The target is a MerR family transcriptional regulator from Actinomycetes.

Target sequence: MRVGELAEATGVAPRMLRYYEEQGLLTSHREPNGYRSYDDTSVERVRTVRSLIASGLPTRLVRIVLDVEALANAELPPSCSREFAEMMSAELTALEDKIACLTKSRDTVTRYLERTEHGDLVGAAHPA

Starting binder: SNINTEGKTLLDKFMMLANRLYDTGEAPEELAAFLNAIPTASREELIEALKGVEFFIESPGEDDDPEAYAGIDALFKPLREILEARVKAAQ

Backbone model:
Amino acid sequence: MRVGELAEATGVAPRMLRYYEEQGLLTSHREPNGYRSYDDTSVERVRTVRSLIASGLPTRLVRIVLDVEALANAELPPSCSREFAEMMSAELTALEDKIACLTKSRDTVTRYLERTEHGDLVGAAHPA
Amino acid sequence: SNINTEGKTLLDKFMMLANRLYDTGEAPEELAAFLNAIPTASREELIEALKGVEFFIESPGEDDDPEAYAGIDALFKPLREILEARVKAAQ
């Protein structure tokens, strides 16, 4: 498929898809007329790349995850290097800090609403 | 809200910024994180991030609509100027 079809299928802008390719996160083939062509596996690859970047993984880890999945789709690999483990541990710590910060923010908003005449708004989206 | 940028290179911060801009049209936290990392970035990191910014500023390929990205390109042009100045200063 062409870049426009891949963009429509994934919701990722064409220029962003070309940047993923520039960064080695996506692969295309060149047609004789010079256009890029992407195979059917590219849709899931783009969705994975977008999700991993949005979750905050460093680009180096994103590439390693993708390479591991492509090579050993059945089994758990590899990358038991101390460097990789340290990078993942740092990411986990940073995510835990972010969760704590968001929890504190939610608690502050909750306490504010409870002190006003609007305490009935606590419990967002009113599931009742 | 806070994003995780600790332990990330300047290019990683640029990738998050670009991805967010193209996804939602705004990325104030990602932009702030990117800008805040520039003063302490190594020359190698600055050059790498500059190449990333330049990729998006270059004229679109034949299959791109030139006007589709005008607003995002307008944000990246000042970033290019900042990075170029820092690369020159970092020697």
């Amino acid at each position: 498929m062409r870049v426009g079809e891949l963009a429509e299928a994934t919701g990722v802008a064409p220029r962003m898809l070309r940047y993923y390719e520039e960064q080695g996160l996506l692969t295309s083939h060149r047609e004789p007329n010079g256009y890029r062509s992407y195979d059917d596996t590219s849709v899931e690859r783009v969705r994975t790349v977008r999700s991993l970047i949005a979750s905050g993984l460093p680009t180096r880890l994103v590439r390693i995850v993708l390479d591991v999945e492509a090579l050993a789709n059945a089994e758990l690999p590899p990358s038991c290097s101390r460097e990789f483990a340290e990078m993942m541990s740092a990411e986990l710590t940073a995510l835990e800090d972010k969760i704590a910060c968001l929890t504190k923010s939610r608690d502050t908003v909750t306490r504010y609403l409870e002190r006003t005449e609007h305490g009935d708004l606590v419990g967002a989206a009113h599931p009742a | 809200s806070n994003i995780n940028t600790e332990g990330k290179t300047l290019l990683d911060k640029f990738m998050m910024l670009a991805n967010r801009l193209y996804d939602t049209g705004e990325a104030p936290e990602e932009l702030a994180a990117f800008l805040n990392a520039i003063p302490t970035a190594s020359r190698e990191e600055l050059i790498e991030a500059l190449k990333g910014v330049e990729f998006f500023i270059e004229s679109p390929g034949e299959d791109d609509d030139p006007e589709a990205y005008a607003g995002i390109d307008a944000l990246f042009k000042p970033l290019r100027e900042i990075l170029e100045a820092r690369v020159k200063a970092a020697q």

Nobody measured binding here: every structure and outcome below was computed.

The first mutant combined I3->V, K8->S and D12->E, which together decreased the binder's predicted affinity. K8 had hydrogen bonded to the backbone of the target's G56 and formed a salt bridge with its E91; serine did neither. In the binder's first helix, D12 had hydrogen bonded to the backbone and side chain of target T59, and the longer glutamate paired with target R60 instead. V3 only grazed the target. The lost hydrogen bonds could explain the drop, and the starting design remained the current lead.

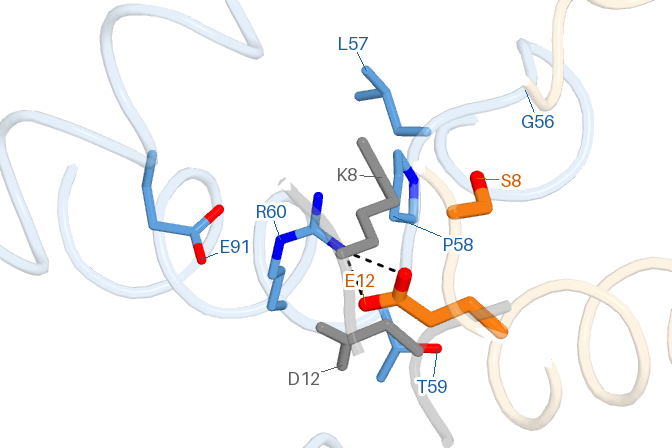
D12->E and K8->S near target G56, T59, R60 and E91, with old side chains in gray, new ones in orange and target residues in blue. Dashes in these pictures mark polar contacts in a single prediction; only those that persist from model to model count as bonds in the text.

Once D12->S and F56->I were introduced, the design became a far weaker predicted binder. F56, in the third helix, had rested against the target's R15, M16 and Y19, while D12 had held target T59. The mutant could not be placed reliably on the target, so there were no new contacts to interpret, and the two effects could not be separated.

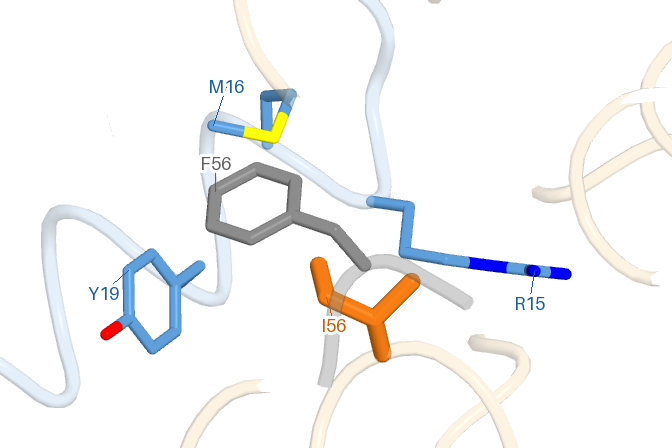
F56->I with target R15, M16 and Y19.

The modelled effect of L11->G and Y69->E on binding was positive. In the fourth helix, Y69 had leaned on the target's R15. Glutamate kept that contact and added a salt bridge, a natural match for arginine. L11 had only brushed target Y19 and Q23, so glycine gave up little direct contact, and the binder's D63 now met target P14. The charge pair was a plausible source of the gain, though it was not tested alone. Both substitutions went into the current lead.

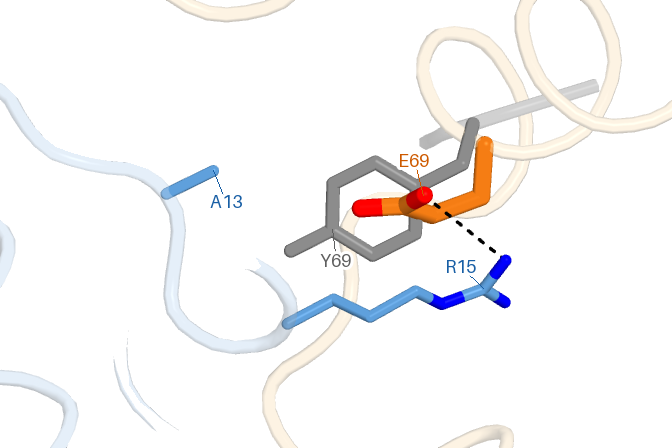
Y69->E with target A13 and R15, the old binder laid onto the new pose.

Relative to the current lead, F56->Q made the design a much poorer binder in the prediction. Glutamine kept the backbone hydrogen bond to the target's R15 and still touched R15 and Y19, but lost contact with target M16. With only this residue changed, the result suggested that the site needed a broad, nonpolar ring, which a flexible amide could not replace.

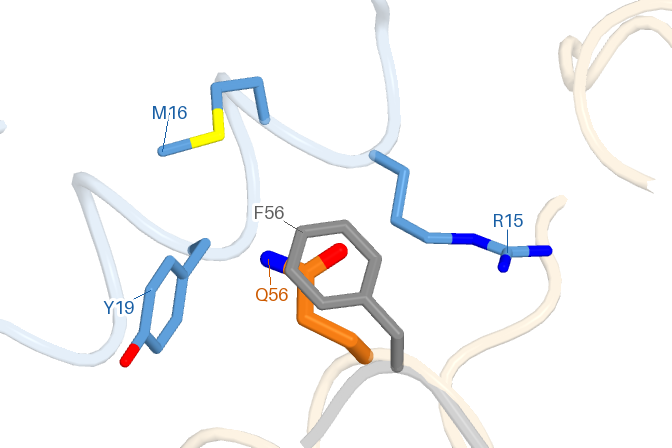
F56->Q with target R15, M16 and Y19.

D23->E seemed to leave predicted complex formation about the same. In this model of the current lead, the first-helix aspartate made only marginal contact with the target's R50, and glutamate found no lasting partner. Little was apparently lost by lengthening the acid, and D23 stayed.

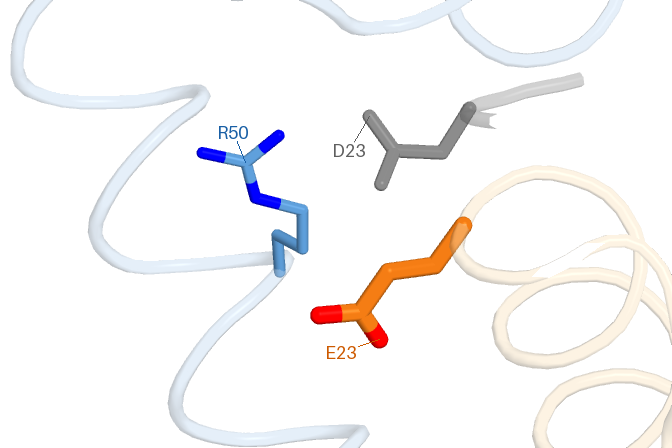
D23->E with target R50.

With N19->Q on the binder, computed affinity increased. N19, in the first helix, had hydrogen bonded to the target's Y20 and lain against its I53. Glutamine preserved both interactions and also reached target R50, touching it and hydrogen bonding to its backbone. One extra methylene apparently let the same amide chemistry span more of the site. Q19 joined the current lead.

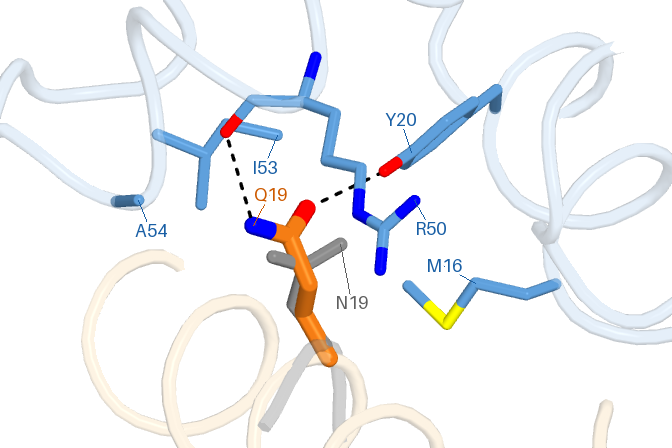
N19->Q with target Y20, R50 and I53.

The D12->G substitution sharply decreased the binder's predicted affinity. Contact with the target's P58 disappeared, along with the hydrogen bonds to its T59. A short carboxylate is well suited to accepting hydrogen bonds from a backbone NH and a neighboring hydroxyl, and glycine has no side chain to offer. It may also have loosened the helix. This mutant isolated D12 as a position that mattered.

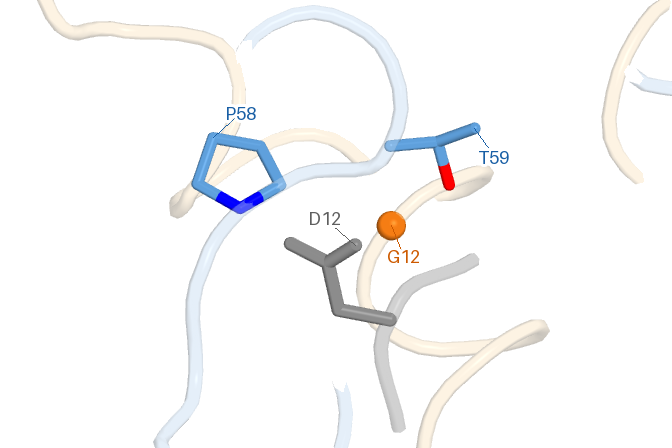
D12->G with target P58 and T59.

After K8->Y, D23->G and E69->L, the design was expected to bind more weakly. Where the lysine had simply touched the target's G56, tyrosine hydrogen bonded to that residue's backbone and reached target P58. However, glycine removed the salt bridge that D23 made to target R50 in this comparison, and leucine touched target R15 without pairing with its charge. The binder's S59 and D64 also let go of target R18. The losses around these arginines may have outweighed what tyrosine added.

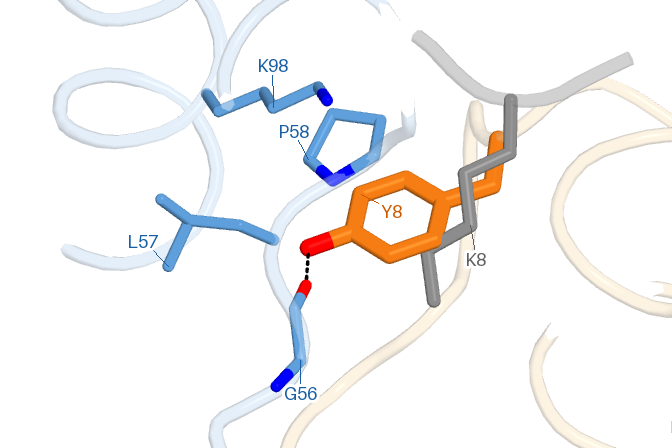
K8->Y with target G56, L57 and P58.

Together, Q19->E and D63->A had a strongly negative effect on modelled binding. E19 kept the hydrogen bond to the target's Y20 and formed a salt bridge with its R50, but gave up the bond to the R50 backbone and the contact with target I53. In the loop after the third helix, D63 had sat against target V3, G4 and P14 and hydrogen bonded to the G4 backbone; alanine did none of this. The binder's neighboring D64 lost its salt bridges to target R15 and R18, hinting that the loop had shifted. Either substitution could have been responsible.

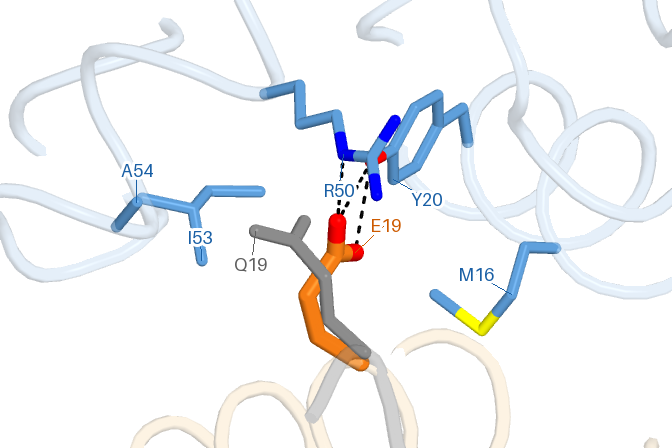
Q19->E with target Y20, R50 and I53.

M16->R gave a binder predicted to be roughly equivalent to the current lead. The first-helix methionine had rested against the target's G56, whereas arginine just skimmed G56 and I53. That such a different side chain was tolerated suggested a peripheral position. The binder kept its methionine.

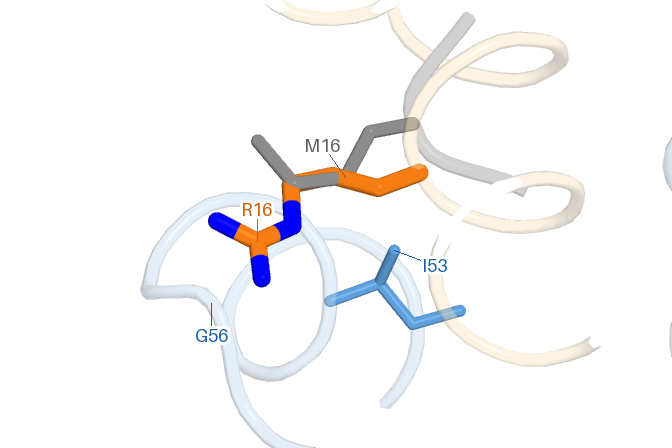
M16->R with target I53 and G56.

In the prediction, N4->F, F56->P and E62->Q strongly disfavored complex formation. N4 had been at the fringe of the target's R60, E62 had paired with target R2, and F56 had covered target R15, M16 and Y19. No trustworthy bound arrangement emerged for the mutant. Proline was a likely suspect, since it removed the aromatic ring and tends to disrupt helices, but the other substitutions may have contributed.

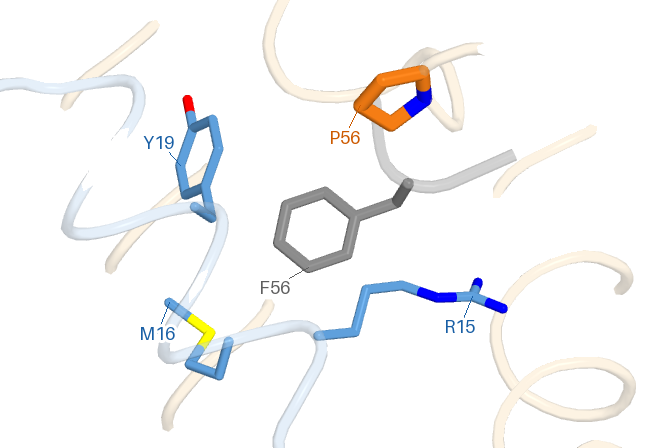
F56->P with target R15, M16 and Y19, the mutant laid onto the earlier design's pose.

With D12->I, A18->L and E69->M, computed affinity fell far below that of the current lead. I12 touched the target's G56, L57 and P58, and L18, also in the first helix, added target Y19 to alanine's contact with target M16. But isoleucine could not hydrogen bond to target T59, and methionine lay along target R15 without a salt bridge. Extra nonpolar contact seemed a poor exchange for those polar interactions, consistent with the earlier glycine result at position 12.

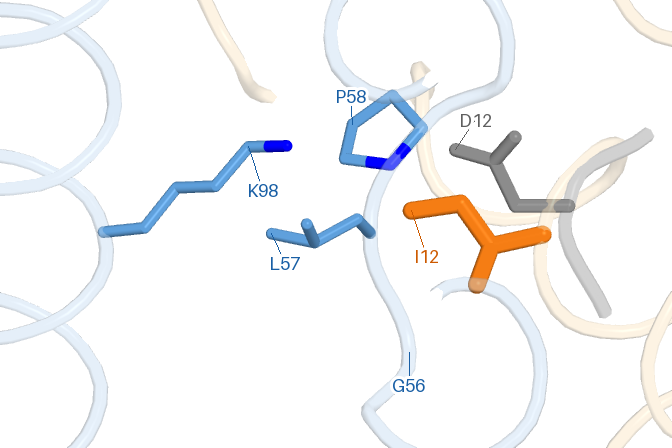
D12->I with target G56, L57 and P58, the old binder laid onto the new pose.

The combination of K8->M, M15->F and P60->E increased the binder's predicted affinity. In the first helix, M15 had contacted the target's Y19, Y20, Q23 and I53. Phenylalanine retained these and extended to target M16 and L25, plausibly filling this largely hydrophobic patch better. M8 added target P58 to the lysine's contact with G56, while position 60 stayed at the edge of the interface. The binder's Q19 gained contact with target M16 but lost its bond to the R50 backbone. No substitution could be credited alone, and all three entered the current lead.

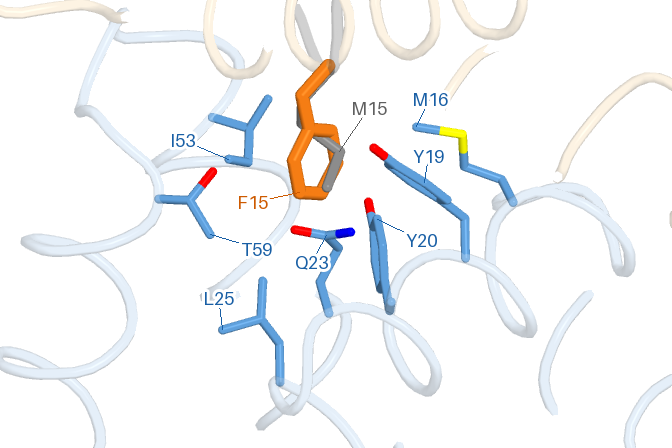
M15->F with target M16, Y19, Y20, Q23, L25 and I53.

Once F55->I and G61->T were introduced, the design became a much weaker binder in the model. F55, in the third helix, had spanned the target's R18, Y19 and E22, and isoleucine no longer reached R18. Threonine lost the loop glycine's faint contact with that same arginine, and the binder's S59 and D64 lost their bonds to it too. The smaller side chain at 55, a less flexible loop, or both may have undone the grip on R18.

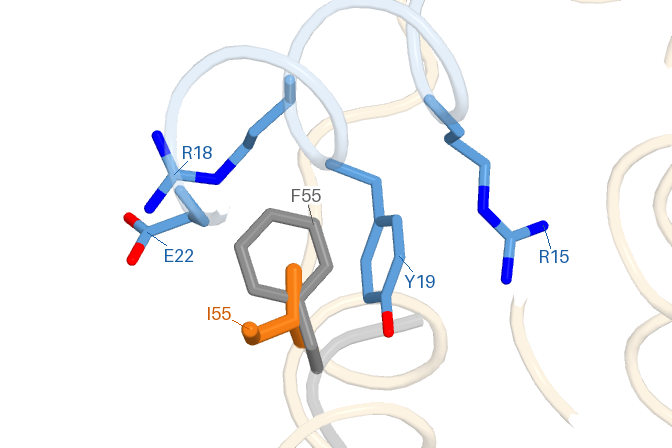
F55->I with target R18, Y19 and E22.

The predicted effect of F15->N and D63->I was strongly negative. Asparagine hydrogen bonded to the target's Y19 and T59, but abandoned the ring's contacts with target M16, Y20, Q23, L25 and I53. Isoleucine lost the hydrogen bond to the backbone of target G4, and the binder's D64 again parted from target R18. A small polar group was probably a poor fit for the hydrophobic patch, though the loop substitution could also have been costly.

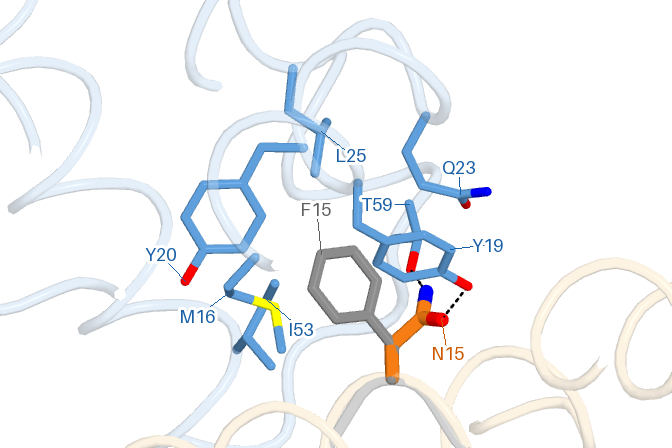
F15->N with target Y19, T59 and the neighboring M16, Y20, Q23, L25 and I53.

Relative to the current lead, D63->E and D73->E gave about the same predicted affinity. E63 kept the hydrogen bond to the backbone of the target's G4, touched its V3 and added a salt bridge with its R2. In the fourth helix, E73 paired with target R15 just as aspartate had, and the binder's D64 joined in. Both sites seemed to accept either acid, although the contacts did not explain why the added salt bridges brought no gain. Neither substitution was kept.

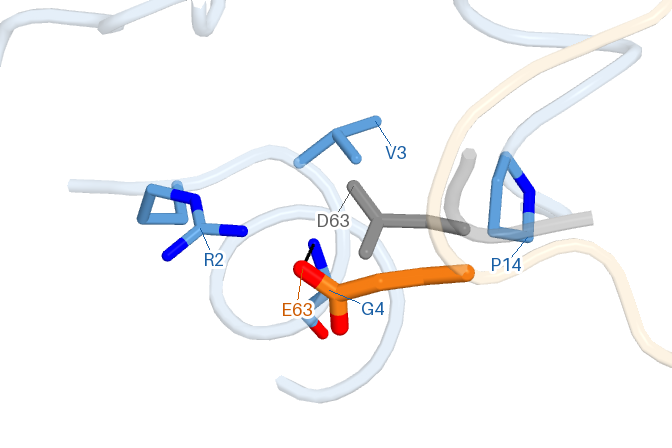
D63->E with target R2, V3, G4 and P14.

The best design overall carried K8->M, L11->G, M15->F, N19->Q, P60->E and Y69->E. It had a confidently modelled interface and was predicted to bind far better than the starting design.

Final binder: SNINTEGMTLGDKFFMLAQRLYDTGEAPEELAAFLNAIPTASREELIEALKGVEFFIESEGEDDDPEAEAGIDALFKPLREILEARVKAAQ

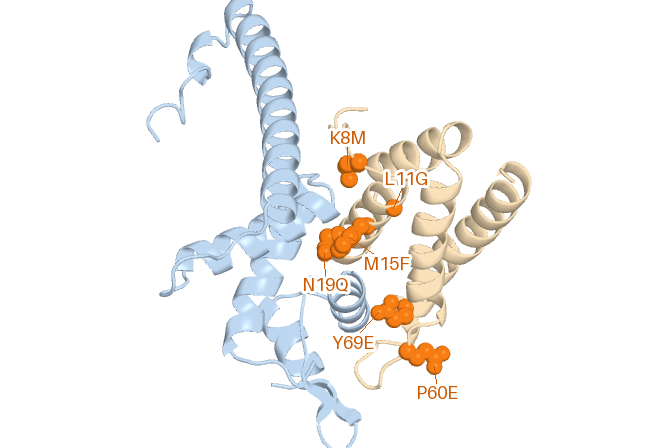
The whole final complex, with the target in pale blue, the binder in pale orange and side chains that differ from the start as orange spheres.

For this target, the predictions favored a nonpolar, aromatic center with well-placed polar groups around it. The binder's F56 covered target R15, M16 and Y19, and had the clearest support among the rings. The mutants with several substitutions also pointed to phenylalanine at 15, against target Y19, Y20, L25 and I53, and at 55, beside target R18. Among polar positions, the predictions favored aspartate at 12, hydrogen bonding to target T59, and glutamine at 19, reaching target Y20 and I53.

The target's arginines appeared to call for acids: binder positions 69 and 73 for R15, and 64 for R18. An acid at 63, of either length, also held the backbone of target G4. The binder's position 16 tolerated arginine, and its position 23 tolerated a longer acid. The predictions argued against replacing the central rings with smaller or polar side chains, giving up D12, or trading the acids at 63 and 69 for nonpolar residues, even when the mutant picked up new contacts elsewhere.